# Minibinder mutations against a Caldilineaceae DNA-binding response regulator

The target is a DNA-binding response regulator from a Caldilineaceae bacterium, possibly a single domain of it.

Target sequence: MNQHLPTNQENILTLLVSRPGIMRQSLQASLAIHSWLTVAAACGDGLTALSQISRQQPQLLIIDANLLEEEVEALLTSVKARWSTIRCLVLLQSTQREGPTLAAGADAVIQRDRWEQHAPSVLLQLTQNRP

Starting binder sequence: SITEEEIEEFGILLRHMKPLKDEIKKMKAEGKGEDDPRFRKLVEIFAEAYEEVEAFEARLEKEQ

The two are predicted to dock like this:
């Protein structure tokens, strides 16, 4: 049986999917202060992300709000079909997208404009309740 | 042209860079440096964010 993780000091291997630019850099800076996360790479699109995941499976996949909806859903579907243990967090810019995104396989969603308020608890929930 | 949304995201980037700079300073005070992998990663992220700041400021100058 899985042994306990040493609290939230375990380095959780994380892959970020976000288009290059201000949004990506803001999210990377926000994530970096969590010493128990290691953002191994940032990919600009879903295909690059799948290639990176194939080489090294992260424990956590974070998908920013700047990808196309169809790309996000395709990425989620592919990841869950091939690497079902990867936890997927998706940032959104529309509440109407929450249902379809969860249905496509996201483990959690956060509205991008609520990131600062919700990210700490959601990140811990996704990494502490691992099967 | 530069949109209101881009200006807002720029402000958020600056806001997130501050705690990152503070964490780097804290690690230096603890004796950490380039031999520490986390220190190197934080400095890399800060440097990349700073490059984005410079790029956005250059766009602002062109639009004046």
């Amino acid at each position: 049986m899985n042994q306990h993780l040493p609290t939230n000091q375990e380095n959780i291997l994380t892959l970020l999917v976000s288009r290059p630019g201000i949004m990506r850099q803001s999210l990377q800076a926000s994530l970096a202060i969590h010493s128990w996360l290691t953002v191994a790479a940032a990919c600009g699109d879903g295909l690059t992300a799948l290639s990176q995941i194939s080489r090294q499976q992260p424990q956590l996949l974070i998908i920013d709000a700047n990808l196309l909806e169809e790309e996000v859903e395709a990425l989620l579907t592919s990841v869950k079909a091939r690497w079902s243990t990867i936890r997927c967090l998706v940032l959104l810019q529309s509440t109407q997208r929450e249902g379809p995104t969860l249905a496509a396989g996201a483990d959690a969603v956060i509205q991008r404009d609520r990131w600062e308020q919700h990210a700490p608890s959601v990140l811990l929930q996704l990494t502490q309740n691992r099967p | 042209s530069i949109t209101e949304e881009e200006i807002e995201e720029f402000g958020i980037l600056l806001r997130h860079m501050k705690p990152l700079k503070d964490e780097i300073k804290k690690m230096k005070a603890e004796g950490k440096g380039e031999d520490d992998p986390r220190f190197r990663k934080l400095v890399e992220i800060f440097a990349e964010a700073y490059e984005e700041v410079e790029a956005f400021e250059a766009r602002l100058e062109k639009e004046q």

All structures and binding effects here are inferred by computation, not observed in experiments.

## L42K

What happens when L42, in the starting binder's second helix, becomes lysine?

Prediction: L42K is predicted to destabilize the complex severely. Leucine rests against target A32, whereas the lysine design has no reliable bound pose. A charged side chain probably suits this small nonpolar surface poorly.

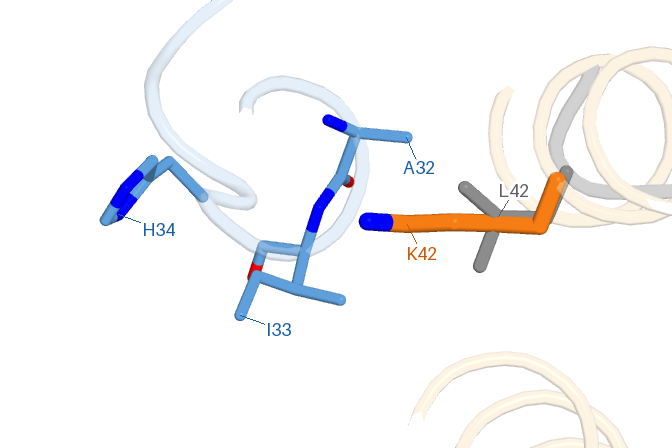
L42K overlaid on the earlier pose near target A32, I33 and H34, with the old side chain gray, the new one orange and target residues blue. Dashes in these pictures mark polar contacts in a single prediction; a bond that most other predictions lack is treated as absent in the text.

## H16K

How does lysine fare in place of H16, in the binder's first helix?

Prediction: H16K is computed to be highly unfavorable. Histidine hydrogen bonds to target S26 and E116 and lies against S30. With lysine, no dependable pose emerges. A positive charge could in principle pair with E116, but a flexible chain apparently cannot replace the ring.

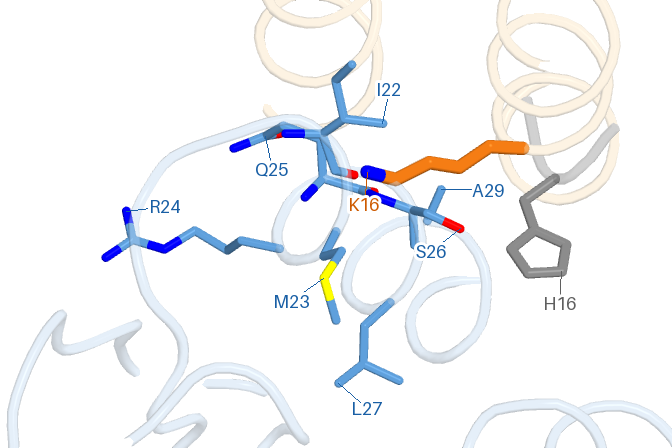
H16K overlaid on the earlier pose, with target I22 through L27 and A29.

## I45V

What follows from shortening the binder's I45, in the second helix, to valine?

Prediction: This mutation is predicted to diminish binding sharply. Isoleucine spans target Q28, A29 and A32. Valine, one carbon smaller, keeps the alanines but loses Q28, suggesting that the extra reach matters.

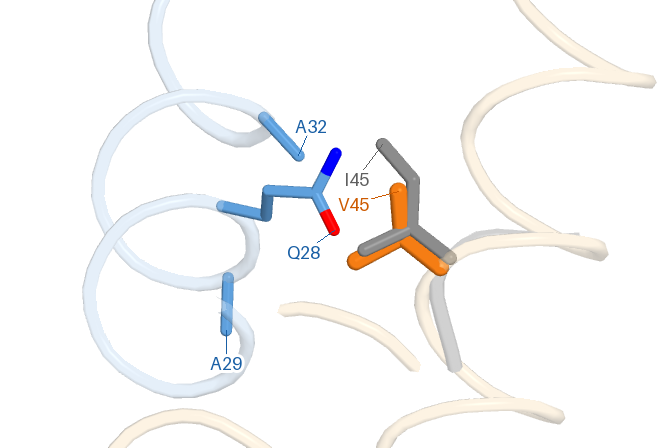
I45V beside target Q28, A29 and A32.

## H16T

What does threonine do at binder position 16?

Prediction: Strong destabilization of the complex is predicted for H16T. Histidine's hydrogen bonds disappear, and threonine only grazes target S26, A29, S30 and E116, probably because it is too short. Binder R38 gains a hydrogen bond to the target's A32 backbone, while binder I45 loses target Q28.

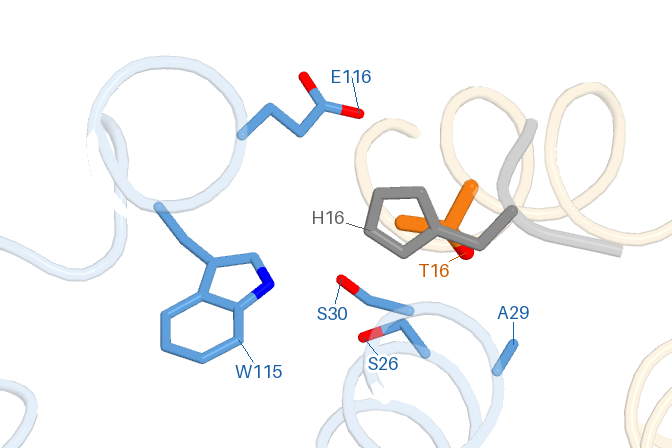
H16T with target S26, A29, S30, W115 and E116.

## L20V

What is the effect of valine at the binder's L20, in the first helix?

Prediction: L20V is computed to be favorable, and this design becomes the baseline. Both side chains sit against target A29, while binder E52 loses its packing and backbone hydrogen bond with target I22. The contacts do not explain the gain, though a compact side chain may fit more comfortably here.

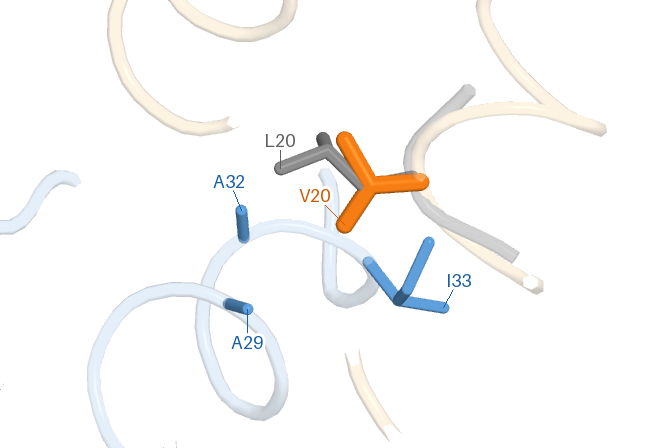
L20V near target A29, A32 and I33.

## A49S

How does the L20V baseline respond to serine at A49, in its second helix?

Prediction: A49S is predicted to diminish binding greatly. Alanine just brushes target Q25, whereas serine packs against it and forms a hydrogen bond. Further contacts appear from binder E5 to target Q93, the binder's I45 backbone to target Q25, and binder E52 to target I22. These additions leave the loss unexplained; serine's weaker preference for helices may contribute.

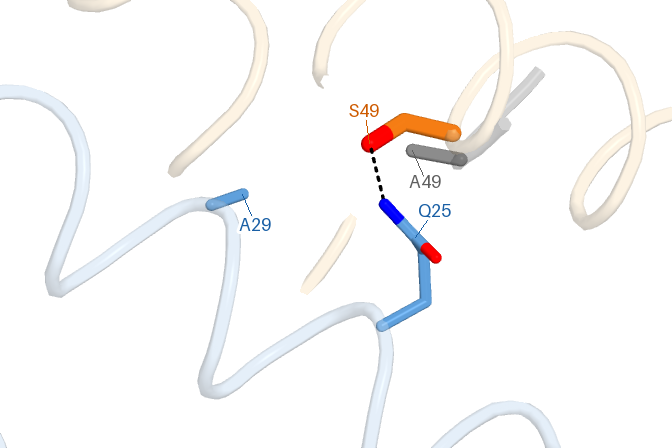
A49S with target Q25 and A29.

## A49P

What about proline at the same binder position?

Prediction: The mutation is computed to be very unfavorable. Proline meets target I22, Q25 and S26, and the pose shifts. Binder E8 gains a salt bridge to target R112, and binder I12 reaches target M23 and R112. Meanwhile, binder E9 leaves target M23, and binder L13 leaves target I22 and Q25. Like serine, proline favors helices less than alanine does, so both may disturb this helix.

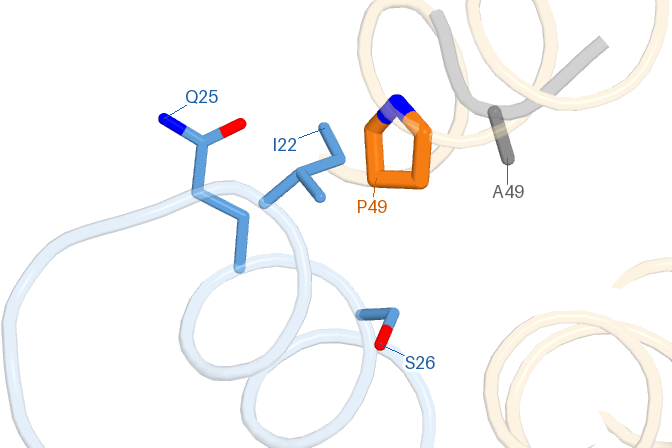
A49P with target I22, Q25 and S26, the old binder overlaid on the new pose.

## F56L

What happens if the binder's F56, late in the second helix, becomes leucine?

Prediction: F56L is predicted to destabilize the complex substantially. Phenylalanine lies against target I22, but leucine makes no lasting target contact, and binder E52 touches I22 instead. The larger ring probably covers this hydrophobic residue better.

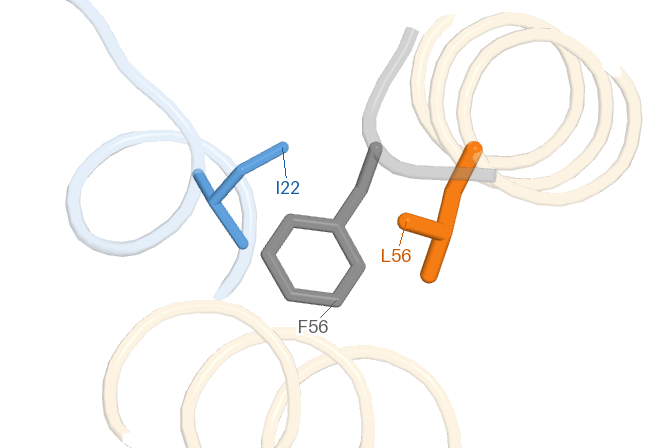
F56L beside target I22.

## E9Q

What comes of removing the charge at E9, in the binder's first helix?

Prediction: E9Q is computed to be roughly neutral and is not carried forward. Glutamine keeps the packing against target M23 but gives up the salt bridge to target R112. Binder P19 also loses target I33. Neither lost contact seems essential in this baseline.

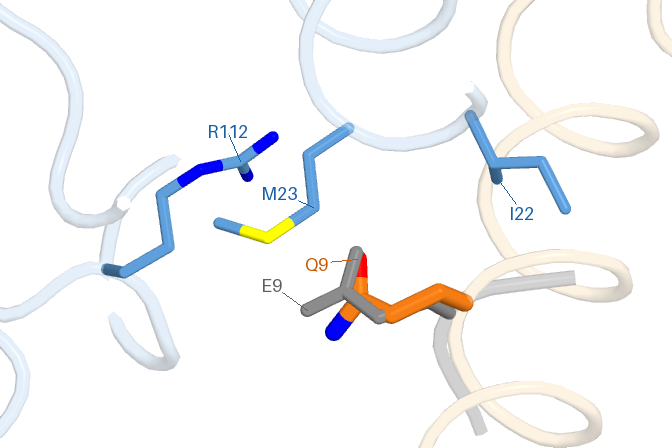
E9Q with target I22, M23 and R112.

## H16Q

How does glutamine perform at binder position 16?

Prediction: Binding is predicted to diminish markedly with H16Q. Glutamine still touches target S30 and hydrogen bonds to E116, but histidine's bonds to S26 are gone. The pose shifts, and binder P19 leaves target I33. A hydrogen bond to E116 appears insufficient without the ring's shape.

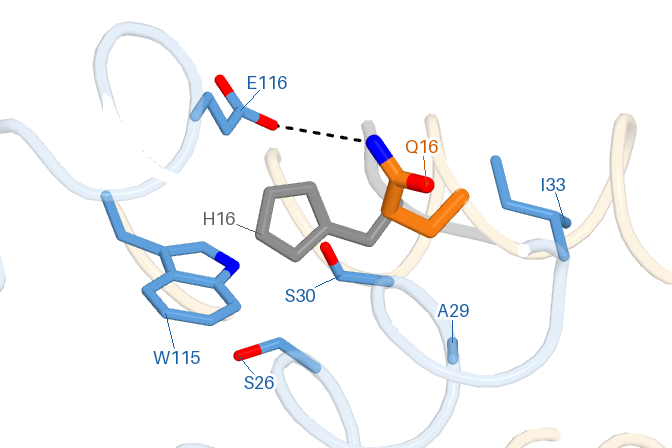
H16Q among target S26, A29, S30, I33, W115 and E116.

## G11E

What does glutamate do in place of G11, in the binder's first helix?

Prediction: G11E is predicted to leave binding essentially unchanged, so the baseline keeps glycine. Neither residue makes sustained contact with the target, which probably explains the indifference.

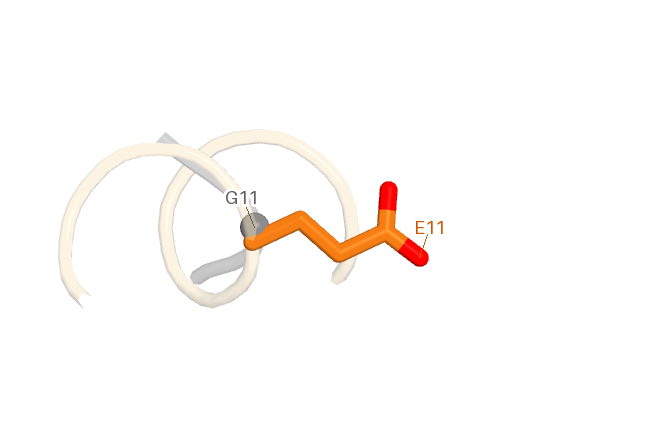
G11E, with no target residue close enough to draw.

## I45A

What is the result of alanine at binder position 45?

Prediction: I45A is computed to be strongly unfavorable. Without the isoleucine that covers target Q28, A29 and A32, the design has no trustworthy pose. Together with the valine result, this suggests that the position needs nonpolar bulk.

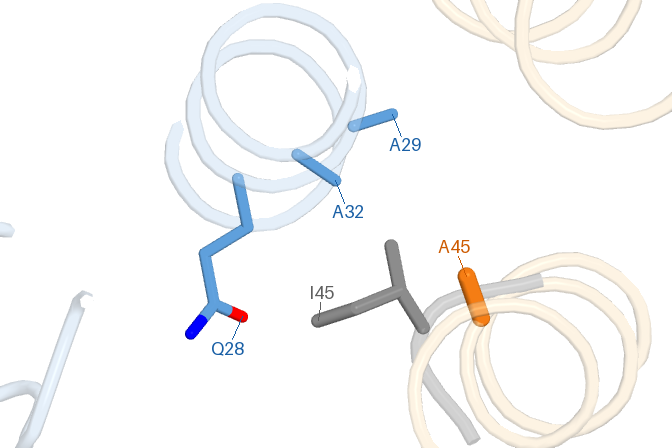
I45A overlaid on the earlier pose, with target Q28, A29 and A32.

## H16R

How does arginine compare with the binder's H16?

Prediction: H16R is predicted to destabilize the complex drastically. Histidine's contacts with target S26, S30 and E116 give way to an uncertain pose. Lysine, threonine, glutamine and arginine differ in length and charge, yet all fare poorly, pointing to a site that prefers histidine's compact polar ring.

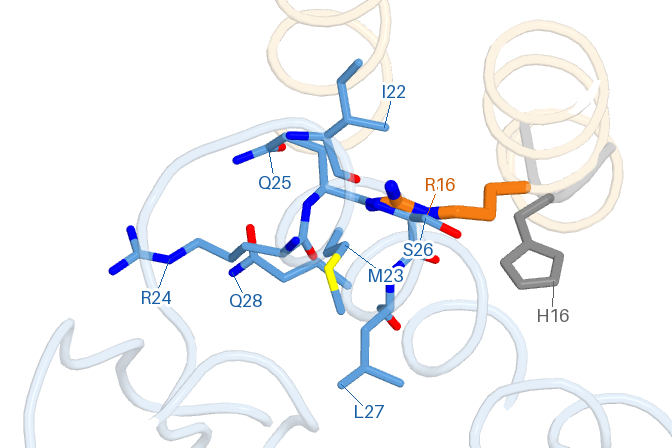
H16R overlaid on the earlier pose, with target I22 through Q28.

## R38F

What changes when R38, in the binder's second helix, becomes phenylalanine?

Prediction: R38F is computed to be unfavorable, though less severely than the preceding mutation. In the baseline, arginine rests against target S35. Phenylalanine keeps that contact and adds I33, while binder E52 regains target I22. The added packing does not account for the decline, but this spot beside a target loop may prefer a polar side chain.

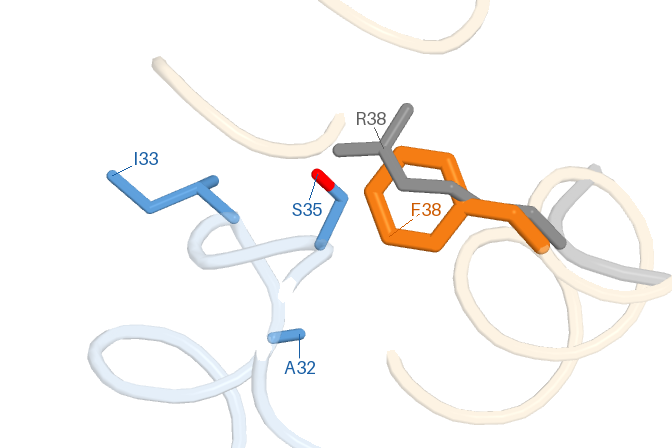
R38F near target A32, I33 and S35.

## V20Y

How does tyrosine fare at binder position 20?

Prediction: A large drop in binding is predicted for V20Y. Valine sits against target A29, while the tyrosine design yields no convincing pose. Valine outperforms leucine and tyrosine does far worse, consistent with limited room here.

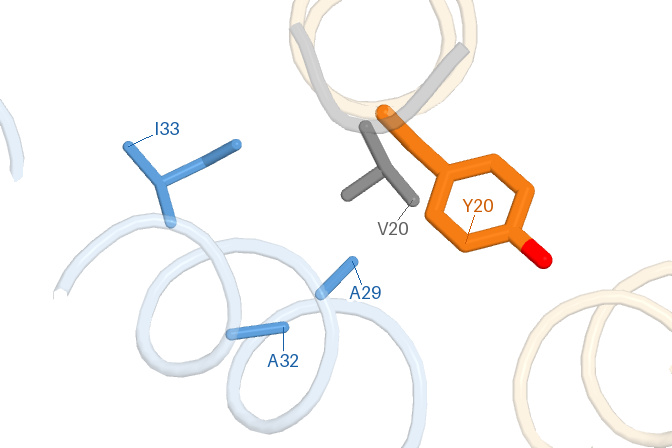
V20Y overlaid on the earlier pose, with target A29, A32 and I33.

## L13S

What happens when L13, in the binder's first helix, becomes serine?

Prediction: L13S is predicted to boost binding and joins L20V in the baseline. Leucine touches target I22, Q25 and S26, while serine keeps only I22. Binder E8 gains a salt bridge to target R112, and binder I12 packs against target M23 and R112. Binder R15 loses its salt bridge to target E116, and binder H16 loses its hydrogen bonds to target S26. The smaller side chain may let the helix settle toward M23 and R112, though similar new contacts accompany the unfavorable A49P and cannot alone explain the gain.

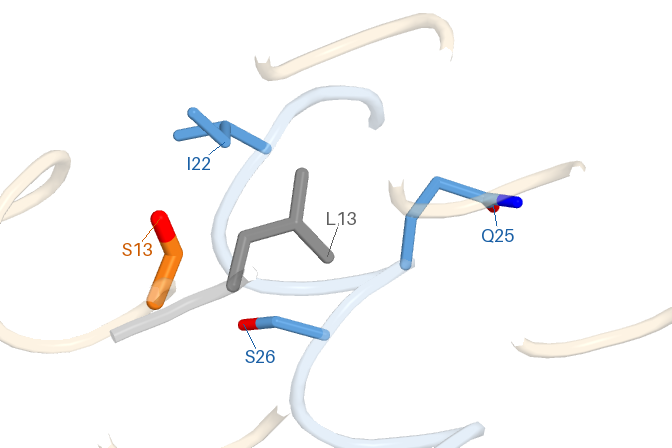
L13S with target I22, Q25 and S26.

## L13S+L20V

The best design overall carries L13S+L20V. It is predicted to bind far better than the starting binder, with a confidently modelled interface.

Final binder sequence: SITEEEIEEFGISLRHMKPVKDEIKKMKAEGKGEDDPRFRKLVEIFAEAYEEVEAFEARLEKEQ

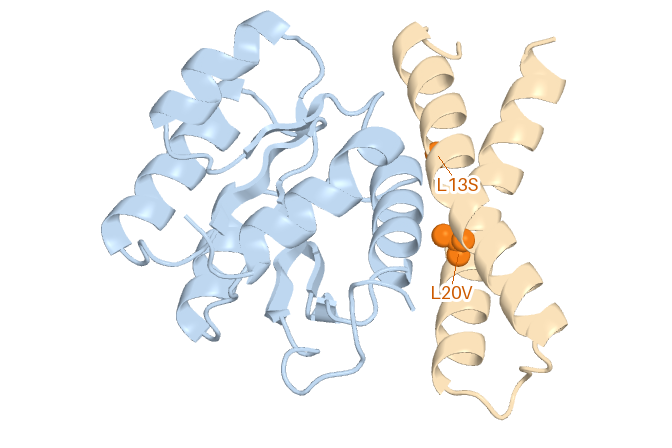
The whole final complex, with the target pale blue, the binder pale orange and the side chains changed by L13S+L20V as orange spheres.

## What does this target want from a binder?

The predictions favor two helices lying against the target's helical stretch from I22 to I33, with the first also reaching R112 through E116. Histidine is preferred at binder position 16, where it finally nestles among target S26, L27, S30, W115 and E116 and hydrogen bonds to E116.

On the second helix, the predictions favor leucine at 42 against target A32, isoleucine at 45 across target Q28, A29 and A32, and alanine at 49 beside target Q25. Arginine beats phenylalanine at 38, and in the final model it hydrogen bonds to the target's I33 backbone. Phenylalanine beats leucine at 56, although its contact with target I22 is absent from that model.

Smaller side chains are favored on the first helix at 13, with serine beside target I22, and at 20, with valine against target A29 and I33. Binder E5, E8 and E9 end up forming salt bridges with target R112, although E9's charge seems dispensable where tested.

The predictions argue against replacing histidine at 16, adding charge at 42, shrinking 45 or 56, placing a bulky ring at 20, or using serine or proline at 49. Added contacts alone do not ensure better predicted binding.